Engineer: The target is a BON domain-containing protein from Actinomycetes, and the chain shown may be only one domain of it. The binder is a nanobody. Residues are numbered sequentially along each chain as shown.

Target sequence: MGGIVSRADLLKVFLRPDDDLAAEIRGEVVDRLFPVSHRGVKVDVTHGVATLTGSVRDTQLIPVATRLSQAVEGVVSVNCHLEGMPST

Starting design: QVQLQESGGGLVQAGGSLRLSCAVSGSLSSFVYVGWYRQAPGKQREFVASITSSGGTDYRDSVKGRFTISRDNAKNTVYLQMNSLKPEDTAVYYCNAIRFSPTIPGGLDDYWGQGTQVTVSS

Predicted complex (target, then binder):
Amino acid sequence: MGGIVSRADLLKVFLRPDDDLAAEIRGEVVDRLFPVSHRGVKVDVTHGVATLTGSVRDTQLIPVATRLSQAVEGVVSVNCHLEGMPST
Amino acid sequence: QVQLQESGGGLVQAGGSLRLSCAVSGSLSSFVYVGWYRQAPGKQREFVASITSSGGTDYRDSVKGRFTISRDNAKNTVYLQMNSLKPEDTAVYYCNAIRFSPTIPGGLDDYWGQGTQVTVSS
Repeated sequence: MGGIVSRADLLKVFLRPDDDLAAEIRGEVVDRLFPVSHRGVKVDVTHGVATLTGSVRDTQLIPVATRLSQAVEGVVSVNCHLEGMPST
Repeated sequence: QVQLQESGGGLVQAGGSLRLSCAVSGSLSSFVYVGWYRQAPGKQREFVASITSSGGTDYRDSVKGRFTISRDNAKNTVYLQMNSLKPEDTAVYYCNAIRFSPTIPGGLDDYWGQGTQVTVSS
């Protein structure tokens, strides 16, 4: 593994492990917008990149969830794969 | 600039009722999400109920059937009607409201109120 990692990159990795970011997104974003019910939303974080998957009733909240997750300190980017629930 | 003002809290006996109000100083219709949360001393804040601009509602399982969230756009107010109150409902109740920023593309305005105390005596 060669090359020089910037000081800012090291600080982000050092300050917040992925599990802490996932827990914050779960508690402050997902459980807020899509509370525990039949909607099933998963949060995965790897190297600061968050991925949200699942189906939600209120699709107008999908861009809200993305933006709130992006605002979590230490999150590098968000891949949002939330979809609307099928009718019935 | 926008402020949320909770009111309607107080002391009530178990089995009683209270109605909480969350008054929005701006236009409530611009908000995509309004939620009620609560926090008891020494515990983490927890979701209670929410209502979206499309009228969809969600409730914490422990309050379903006892609590009802509603909105009145003409009064710019969201209500939480709390019936059959139990001592475990004792907490500070917070209002949260979210809208897309009218001034920052891609931004959100995420507002929280100061909280109103609800105490349910046995």

How does the starting design sit?

Analyst: It covers helical residues of the target, from Arg32 and Leu33 across Gln60, Leu61 and Val64 to Arg67 and Leu68, plus loop residues such as Pro35, Arg57 and Asp58. CDR3 supplies the greasy part: the binder's Ile98, Phe100 and Leu108 lie against Val64, and the last two also reach Arg67. Its Asp110 forms a salt bridge with the target's Arg32. CDR2 is more polar, with Ser53 and Ser54 hydrogen-bonding around the target's Asp58 and Gln60. The binder's own Asp58 pairs with the target's Arg57 but also lies near the target's Asp58, a like charge. Nobody has made or tested any binder discussed here; structures and binding effects alike are computed.

Engineer: Take S54H/I98Q first. Ser54, in CDR2, hydrogen-bonds to the target's Asp58 and Gln60, and Ile98, in CDR3, rests on Val64. Could this pair give the binder a tighter hold?

Analyst: No, a much looser hold is predicted, so the starting design remains the reference. The model finds no reliable placement for the variant, so new contacts can't be described. Glutamine is polar where isoleucine met a greasy valine, which may contribute, but the two changes can't be separated.

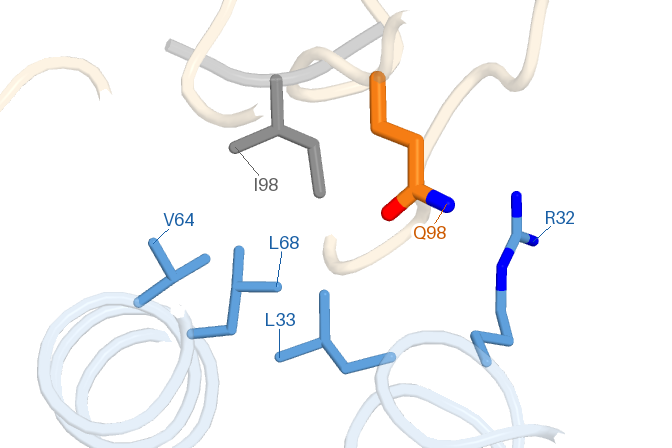
Close-up of I98Q near the target's Arg32, Leu33, Val64 and Leu68, with the old side chain in gray, the new one in orange and the target's residues in blue. These views use one predicted model apiece and draw its polar contacts as dashes; a bond that most other predictions lack is treated as absent in the text.

Engineer: Next is Y33L/D110L. Tyr33, in CDR1, packs against Leu33 and Leu61 of the target and hydrogen-bonds to the backbone of Arg32. Asp110, in CDR3, holds the Arg32 side chain through a salt bridge. Would that be a gain or a loss for binding?

Analyst: A loss, and a large one by prediction; the reference stands. Again the modelled complex is too uncertain to read contacts from. Leucine at 110 has no charge to offer Arg32, a plausible cause, though the change at 33 came with it.

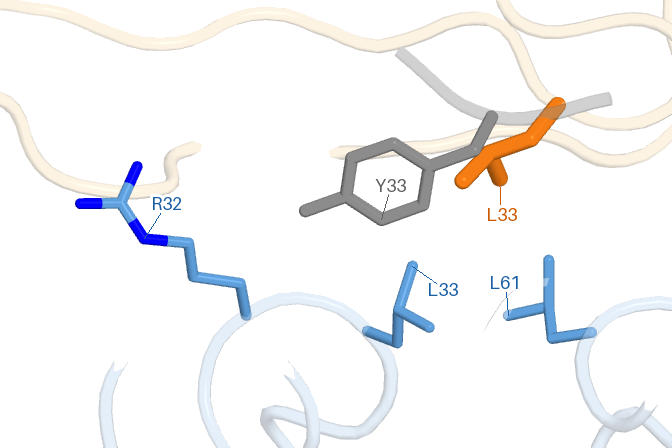
Close-up of Y33L near the target's Arg32, Leu33 and Leu61.

Engineer: Now N96W/L108F, both in CDR3. Asn96 hydrogen-bonds to Arg32, and Leu108 packs on Val64, Arg67 and Leu68. Rate it as positive, negative or null for affinity.

Analyst: Null, most likely, so the reference is unchanged. Trp96 swaps the hydrogen bond for packing on Arg32, Leu33 and Leu68. Phe108 covers Pro63, Val64 and Arg67 but leaves Leu68. Elsewhere the binder's Asp58 gains a hydrogen bond to Ser37, while Arg45 drops its salt bridge with Glu28 and Phe100 loses Pro63 and Val64. The new aromatic packing probably offsets what is lost.

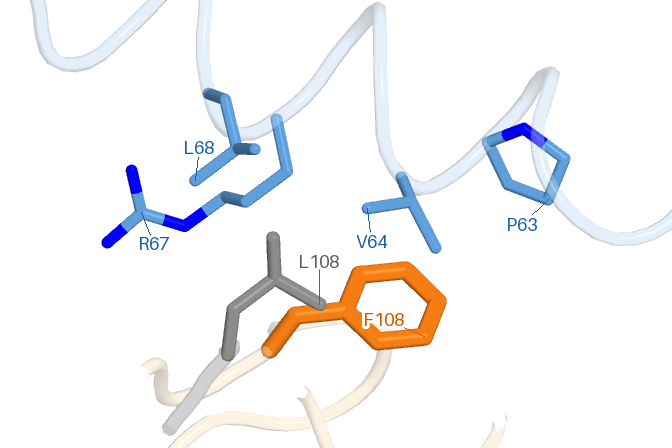
Close-up of L108F near the target's Pro63, Val64, Arg67 and Leu68.

Engineer: S54P is a single change. It removes the CDR2 serine that hydrogen-bonds to Asp58 and Gln60 of the target. Does it weaken binding?

Analyst: No, predicted binding looks unaffected, and the reference is kept. Pro54 can only pack on Gln60. The model also loses the salt bridge from Arg45 to Glu28, the hydrogen bond from Ser53 to Gln60, and the packing of Ile98 on Val64. The contacts alone don't explain why so many losses cost so little.

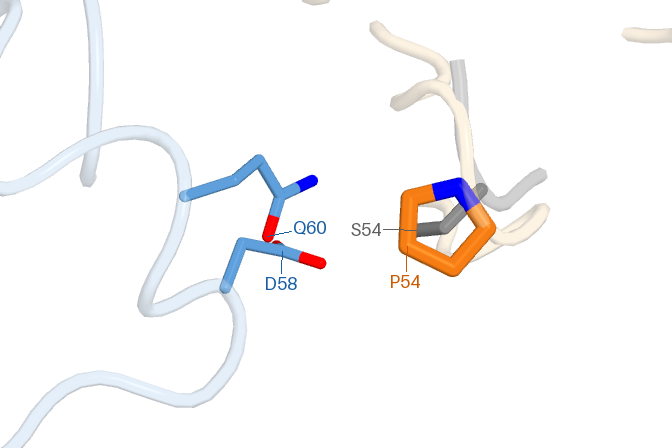
Close-up of S54P near the target's Asp58 and Gln60.

Engineer: F100I/L108F reshapes the greasy part of CDR3. Phe100 packs on Pro63, Val64 and Arg67; Leu108 on Val64, Arg67 and Leu68. Would this likely compromise the hold on the target?

Analyst: Yes, and severely, according to the prediction. The reference doesn't move. No dependable pose emerges, so what Ile100 and Phe108 would touch is unknown. Isoleucine lacks the flat aromatic ring that phenylalanine lays on this surface, which may matter, but the pair was only tried together.

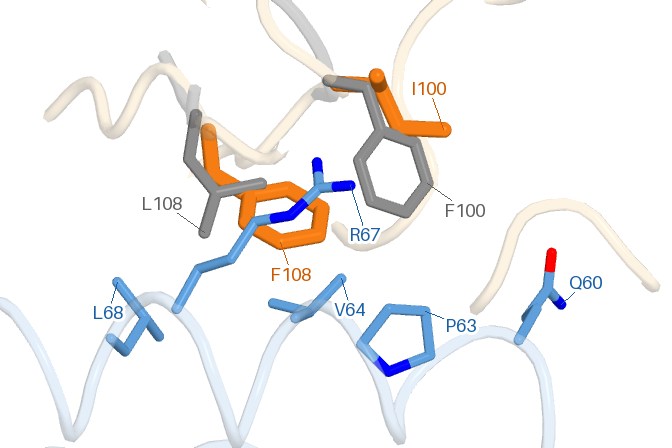
Close-up of F100I and L108F, with the variant laid onto the earlier design's pose, near the target's Gln60, Pro63, Val64, Arg67 and Leu68.

Engineer: F100R changes that same CDR3 position alone, replacing the ring over Pro63, Val64 and Arg67 with a charged chain. Does it damage binding?

Analyst: It does; predicted binding suffers badly, and the reference stays. The model can't place this variant with confidence either. The likely reason is charge: arginine would put a positive group near the target's Arg67, on a patch that otherwise offers proline and valine.

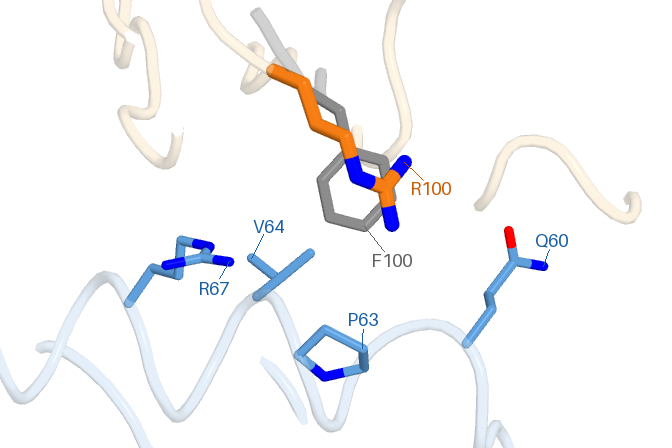
Close-up of F100R near the target's Gln60, Pro63, Val64 and Arg67.

Engineer: S54R/G56F alters two CDR2 positions. Ser54 hydrogen-bonds to the target's Asp58 and Gln60; Gly56 makes only slight contact with Arg57 and Asp58. Could it give a tighter hold?

Analyst: Yes, a tighter hold is predicted, and this variant becomes the reference. Arg54 forms a salt bridge with the target's Asp58, packs on Asp58 and Gln60, and hydrogen-bonds to Thr59. Phe56 packs on Arg57 and Asp58. The binder's Asp58 is no longer crowded by the target's Asp58, though Tyr37 stops packing on Arg32. Two larger side chains probably cover more of this edge, but the credit belongs to the pair.

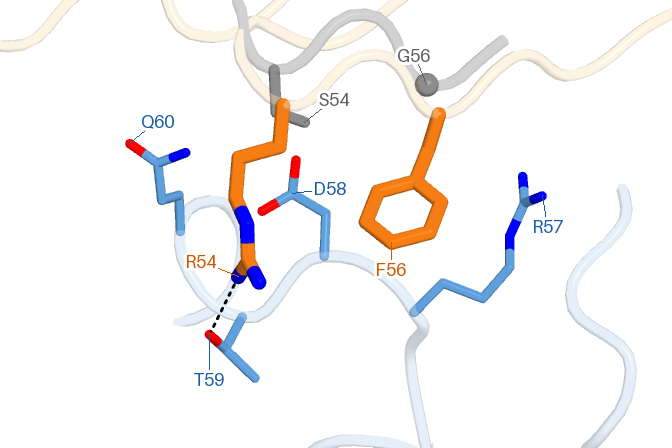
Close-up of S54R and G56F near the target's Arg57, Asp58, Thr59 and Gln60.

Engineer: On that reference, Y33F removes a hydroxyl from CDR1. Tyr33 packs on Leu33 and Leu61 and hydrogen-bonds to the backbone of Arg32. A gain or a loss for binding?

Analyst: A gain, by prediction, so Phe33 is carried forward too. The hydrogen bond goes, but Phe33 still packs on both leucines. Tyr37 packs on Arg32 again, while Val32 loses its contact with Leu61. A plain ring perhaps suits these leucines better than one with a polar group.

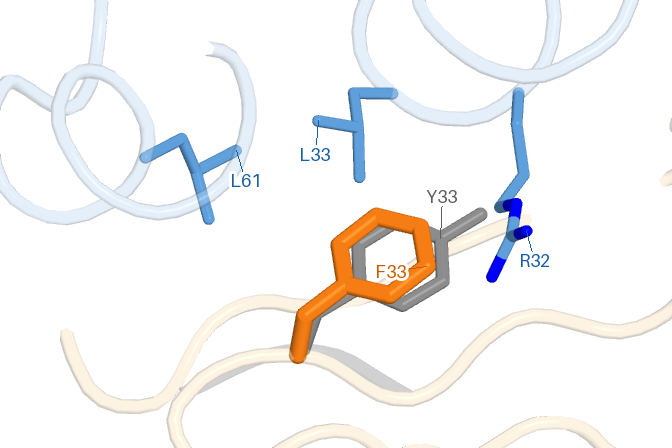
Close-up of Y33F near the target's Arg32, Leu33 and Leu61.

Engineer: T52D/L108F joins a CDR2 change to a CDR3 one. Thr52 hydrogen-bonds to the target's Asp58 and packs on it and Leu61. Leu108 still covers Val64, Arg67 and Leu68. Positive, negative or null for affinity?

Analyst: Negative, most likely, and by a wide margin; the reference holds. Asp52 sits close to the target's Asp58, and Arg54 loses its salt bridge and packing there, along with its packing on Gln60. Phe108 keeps Val64 and Arg67 but not Leu68. Repulsion between two acids is the probable problem, though Phe108 may share the blame.

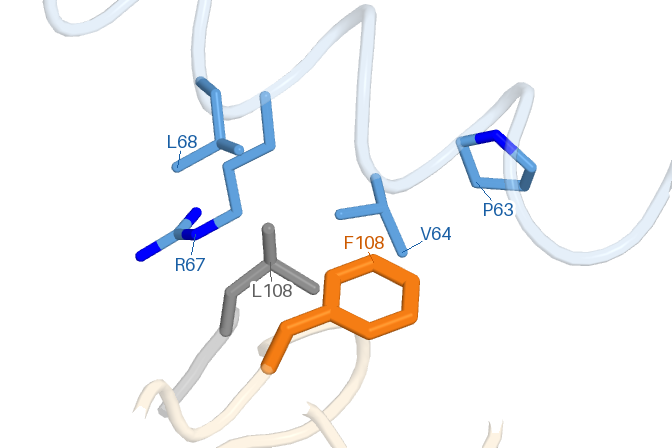
Close-up of L108F near the target's Pro63, Val64, Arg67 and Leu68.

Engineer: L108Y tests that CDR3 position by itself, with the leucine packed on Val64, Arg67 and Leu68. Does it weaken binding?

Analyst: Yes, it does, heavily, in the prediction, and Leu108 stays in the reference. The variant has no trustworthy pose, so Tyr108's contacts are unknown. A bulkier, partly polar side chain may simply fit poorly where a compact greasy one sat.

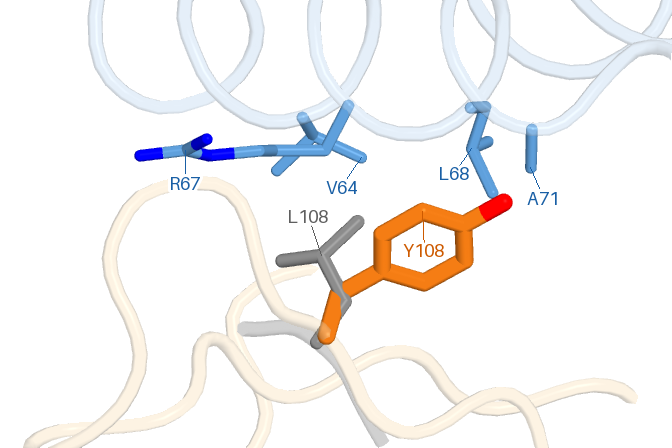
Close-up of L108Y, with the variant laid onto the earlier design's pose, near the target's Val64, Arg67, Leu68 and Ala71.

Engineer: S53T/R54S returns position 54 to serine and adds a methyl group next door. Ser53 hydrogen-bonds to Gln60; Arg54 holds Asp58 by salt bridge, packs on Asp58 and Gln60, and hydrogen-bonds to Thr59. Would this likely compromise the hold?

Analyst: Unlikely; the hold probably stays the same, and the reference isn't replaced. Thr53 keeps the hydrogen bond to Gln60, and Ser54 makes one there too, but the salt bridge is gone. So Arg54 may be less decisive than its contacts suggest, unless Thr53 makes up the difference.

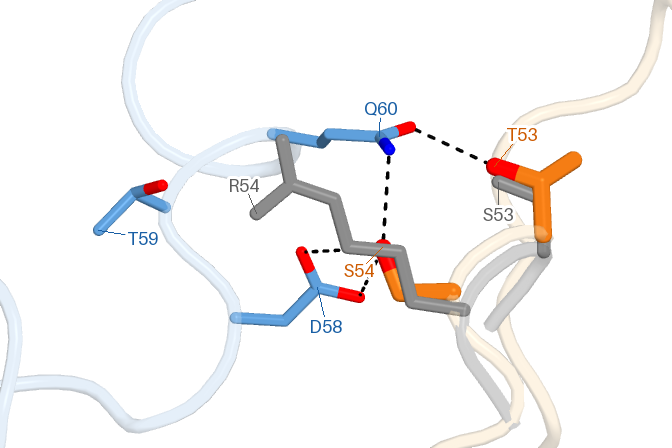
Close-up of S53T and R54S near the target's Asp58, Thr59 and Gln60.

Engineer: F33Y/I98L puts the CDR1 hydroxyl back and changes the greasy residue in CDR3. Phe33 packs on Leu33 and Leu61, Ile98 on Val64. Does the pair damage binding?

Analyst: It does; binding is predicted to suffer plainly, though not drastically. The reference is retained. Tyr33 regains its hydrogen bond to the backbone of Arg32 and keeps both leucines. Leu98, however, packs on Arg32 instead of Val64, and Tyr37 loses its hydrogen bond and packing at Arg32. Those losses probably outweigh one regained hydrogen bond, but neither change can be blamed alone.

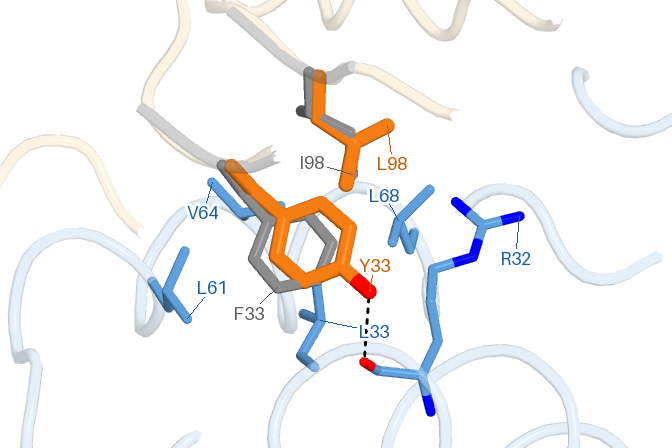
Close-up of F33Y and I98L near the target's Arg32, Leu33, Leu61, Val64 and Leu68.

Engineer: D58R reverses a charge in CDR2. The binder's Asp58 pairs with the target's Arg57 and packs on Pro35 and Val36. Could arginine there give a tighter hold?

Analyst: No, a far looser hold is predicted, and Asp58 stays in the reference. The binder adopts a different pose, in which Arg58 packs on Gln70 and hydrogen-bonds to the backbone of Gln70, Val75 and Val76. In the original pose it would face the target's Arg57 with the same charge, a likely reason for the shift.

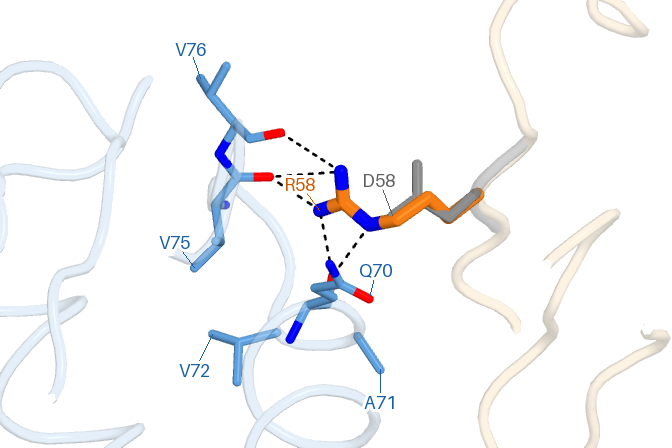
Close-up of D58R, with the old binder laid onto the new pose, near the target's Gln70, Ala71, Val72, Val75 and Val76.

Engineer: V32E/T52N spans CDR1 and CDR2. Val32 only grazes Gln60, Leu61 and Val64, while Thr52 hydrogen-bonds to the target's Asp58 and packs on it and Leu61. Gain or loss?

Analyst: A loss, clear but not extreme in the prediction, so the reference persists. Glu32 packs on Val64. Asn52 keeps its hydrogen bond and packing at Asp58 but leaves Leu61, and Arg54 loses its salt bridge and packing at Asp58. A charged residue against a valine is a poor match, which may be part of it; the two changes remain entangled.

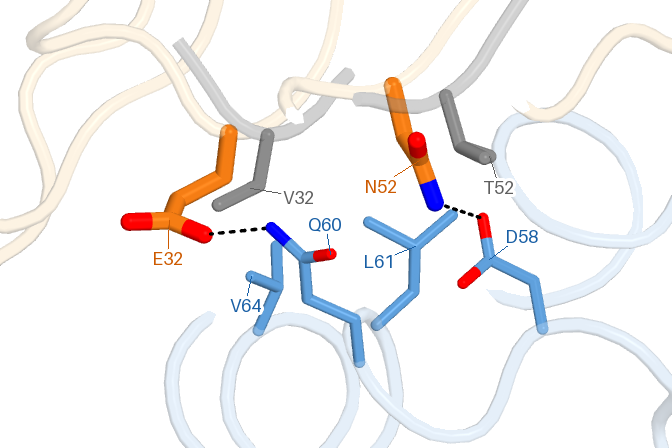
Close-up of V32E and T52N near the target's Asp58, Gln60, Leu61 and Val64.

Engineer: S53G/D110S trims one side chain in CDR2 and swaps another in CDR3. Ser53 hydrogen-bonds to Gln60, and Asp110 has its salt bridge with Arg32. How would you rate it for affinity?

Analyst: Negative, most likely, and strongly so; nothing carries forward. Gly53 merely skims Asp58 and Gln60. Ser110 still hydrogen-bonds to Arg32, but a neutral side chain can't replace a salt bridge, which probably accounts for some of the drop.

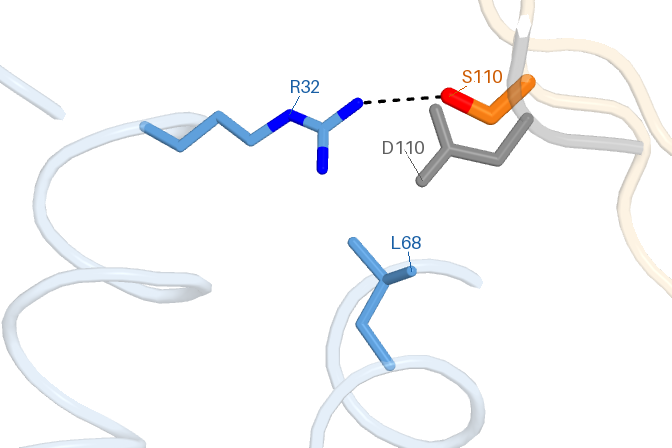
Close-up of D110S near the target's Arg32 and Leu68.

Engineer: S101G sits in CDR3, where the serine has no lasting contact with the target. Does it weaken binding?

Analyst: No, the prediction shows binding essentially unaffected, and the reference keeps Ser101. Gly101 has no lasting contact either. With nothing touching the target before or after, little change is unsurprising.

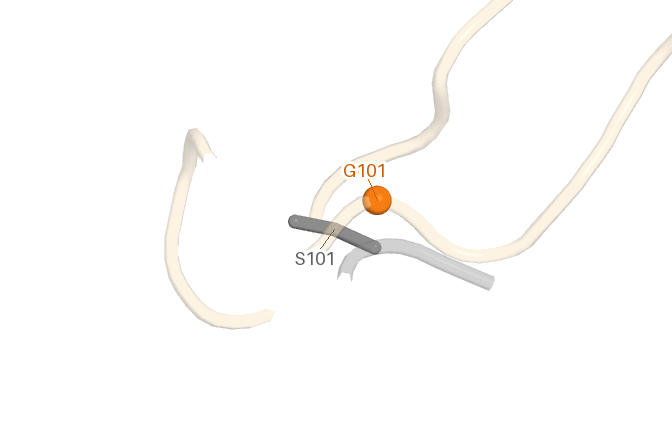
Close-up of S101G, with no target residue close enough to be drawn.

Engineer: D110Y returns to the CDR3 acid that pairs with Arg32, this time as a single change. Would it compromise the hold?

Analyst: Yes, very likely, with a large predicted loss; Asp110 remains in the reference. The model can't settle how the variant docks. Tyrosine has a ring and a hydroxyl but no negative charge for Arg32, and here no second change clouds the reading.

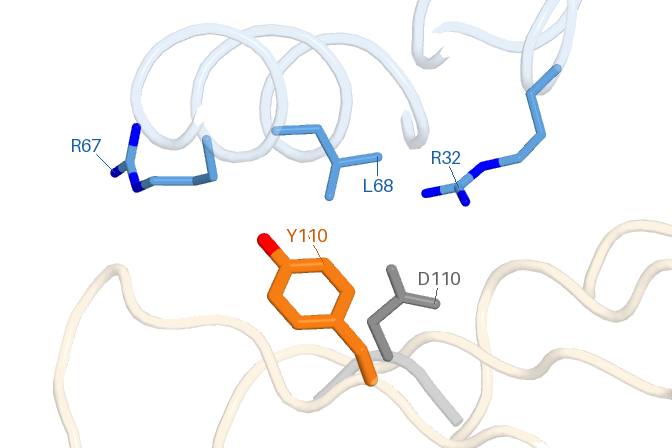
Close-up of D110Y near the target's Arg32, Arg67 and Leu68.

Engineer: F56Y/D110L has two parts. Phe56, in CDR2, packs on the target's Arg57 and Asp58, and Asp110 forms the Arg32 salt bridge. Does the pair damage binding?

Analyst: It does; binding is expected to fall sharply, and the reference is unchanged. The predicted complex is too unsure to show what Tyr56 or Leu110 touches. Losing the charge at 110 is a likely contributor, so this says little about tyrosine at 56.

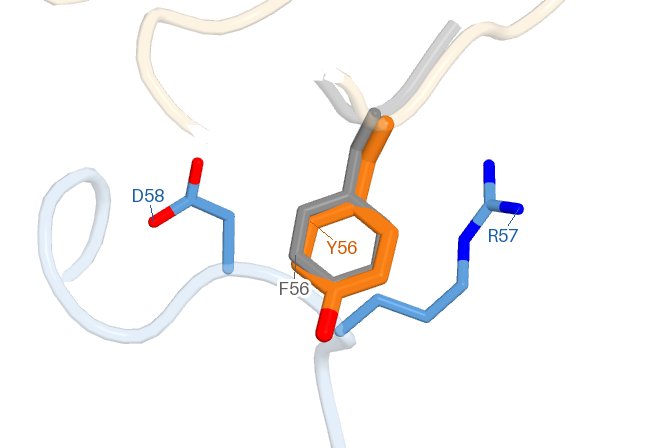
Close-up of F56Y near the target's Arg57 and Asp58.

Engineer: D58E/T103G lengthens the CDR2 acid and removes a CDR3 side chain. The binder's Asp58 pairs with Arg57 and packs on Pro35 and Val36; Thr103 has no steady contact with the target. Could this tighten the hold?

Analyst: Yes, a tighter hold is predicted, and the variant becomes the reference. Glu58 keeps the salt bridge with Arg57 but gives up the packing on Pro35 and Val36, and Gly103 still has no steady contact. Keeping the negative charge is compatible with the result, but the contacts don't explain the improvement or divide it between the two changes.

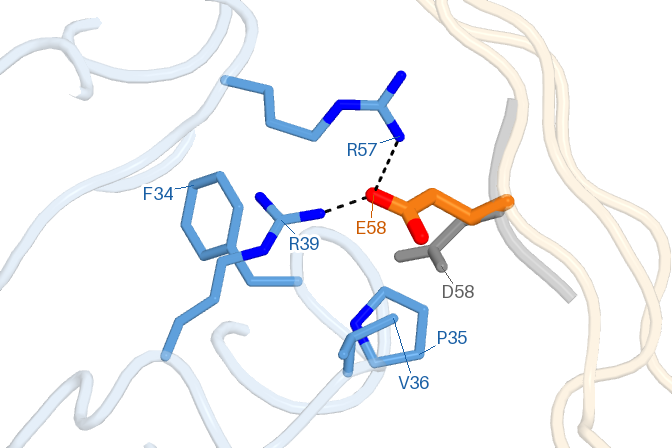
Close-up of D58E near the target's Phe34, Pro35, Val36, Arg39 and Arg57.

Engineer: Which design ends up best, and how does it compare with the start?

Analyst: This last reference does. It carries Y33F, S54R, G56F, D58E and T103G, and is predicted to bind far better than the starting design, with a confidently modelled interface.

Final design: QVQLQESGGGLVQAGGSLRLSCAVSGSLSSFVFVGWYRQAPGKQREFVASITSRGFTEYRDSVKGRFTISRDNAKNTVYLQMNSLKPEDTAVYYCNAIRFSPGIPGGLDDYWGQGTQVTVSS

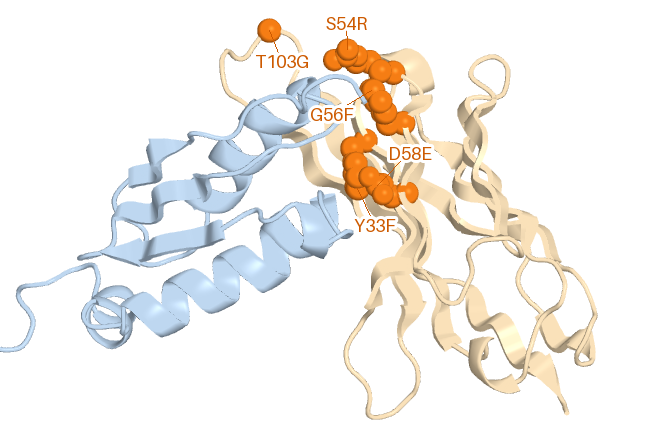
The whole final complex, with the target in pale blue, the binder in pale orange, and the side chains that differ from the start as orange spheres.

Engineer: So what does this target want from a binder?

Analyst: The predictions favor an acid at 110, facing the target's Arg32. Tyrosine alone failed there, and leucine and serine failed in company. They also favor an acid at 58 facing Arg57: arginine failed alone, while glutamate came with a gain shared with T103G.

Between those charges, the target wants greasy contact. Phenylalanine at 100 suits Pro63 and Val64, and arginine there is strongly disfavored. Leucine is the safest choice at 108: tyrosine failed alone, while phenylalanine was neutral in one pair and part of two poor ones. Isoleucine at 98 is worth keeping, though its replacements were tested only in pairs. At 33, phenylalanine beats tyrosine against Leu33 and Leu61, despite losing a hydrogen bond.

Around the target's Asp58, keep threonine at 52 and avoid adding another acid, with the caution that both replacements there came with other changes. Arginine at 54 and phenylalanine at 56 helped together, but 54 looks tolerant, since proline was neutral, as was a return to serine alongside S53T. Position 101, which touches nothing, offers little to gain.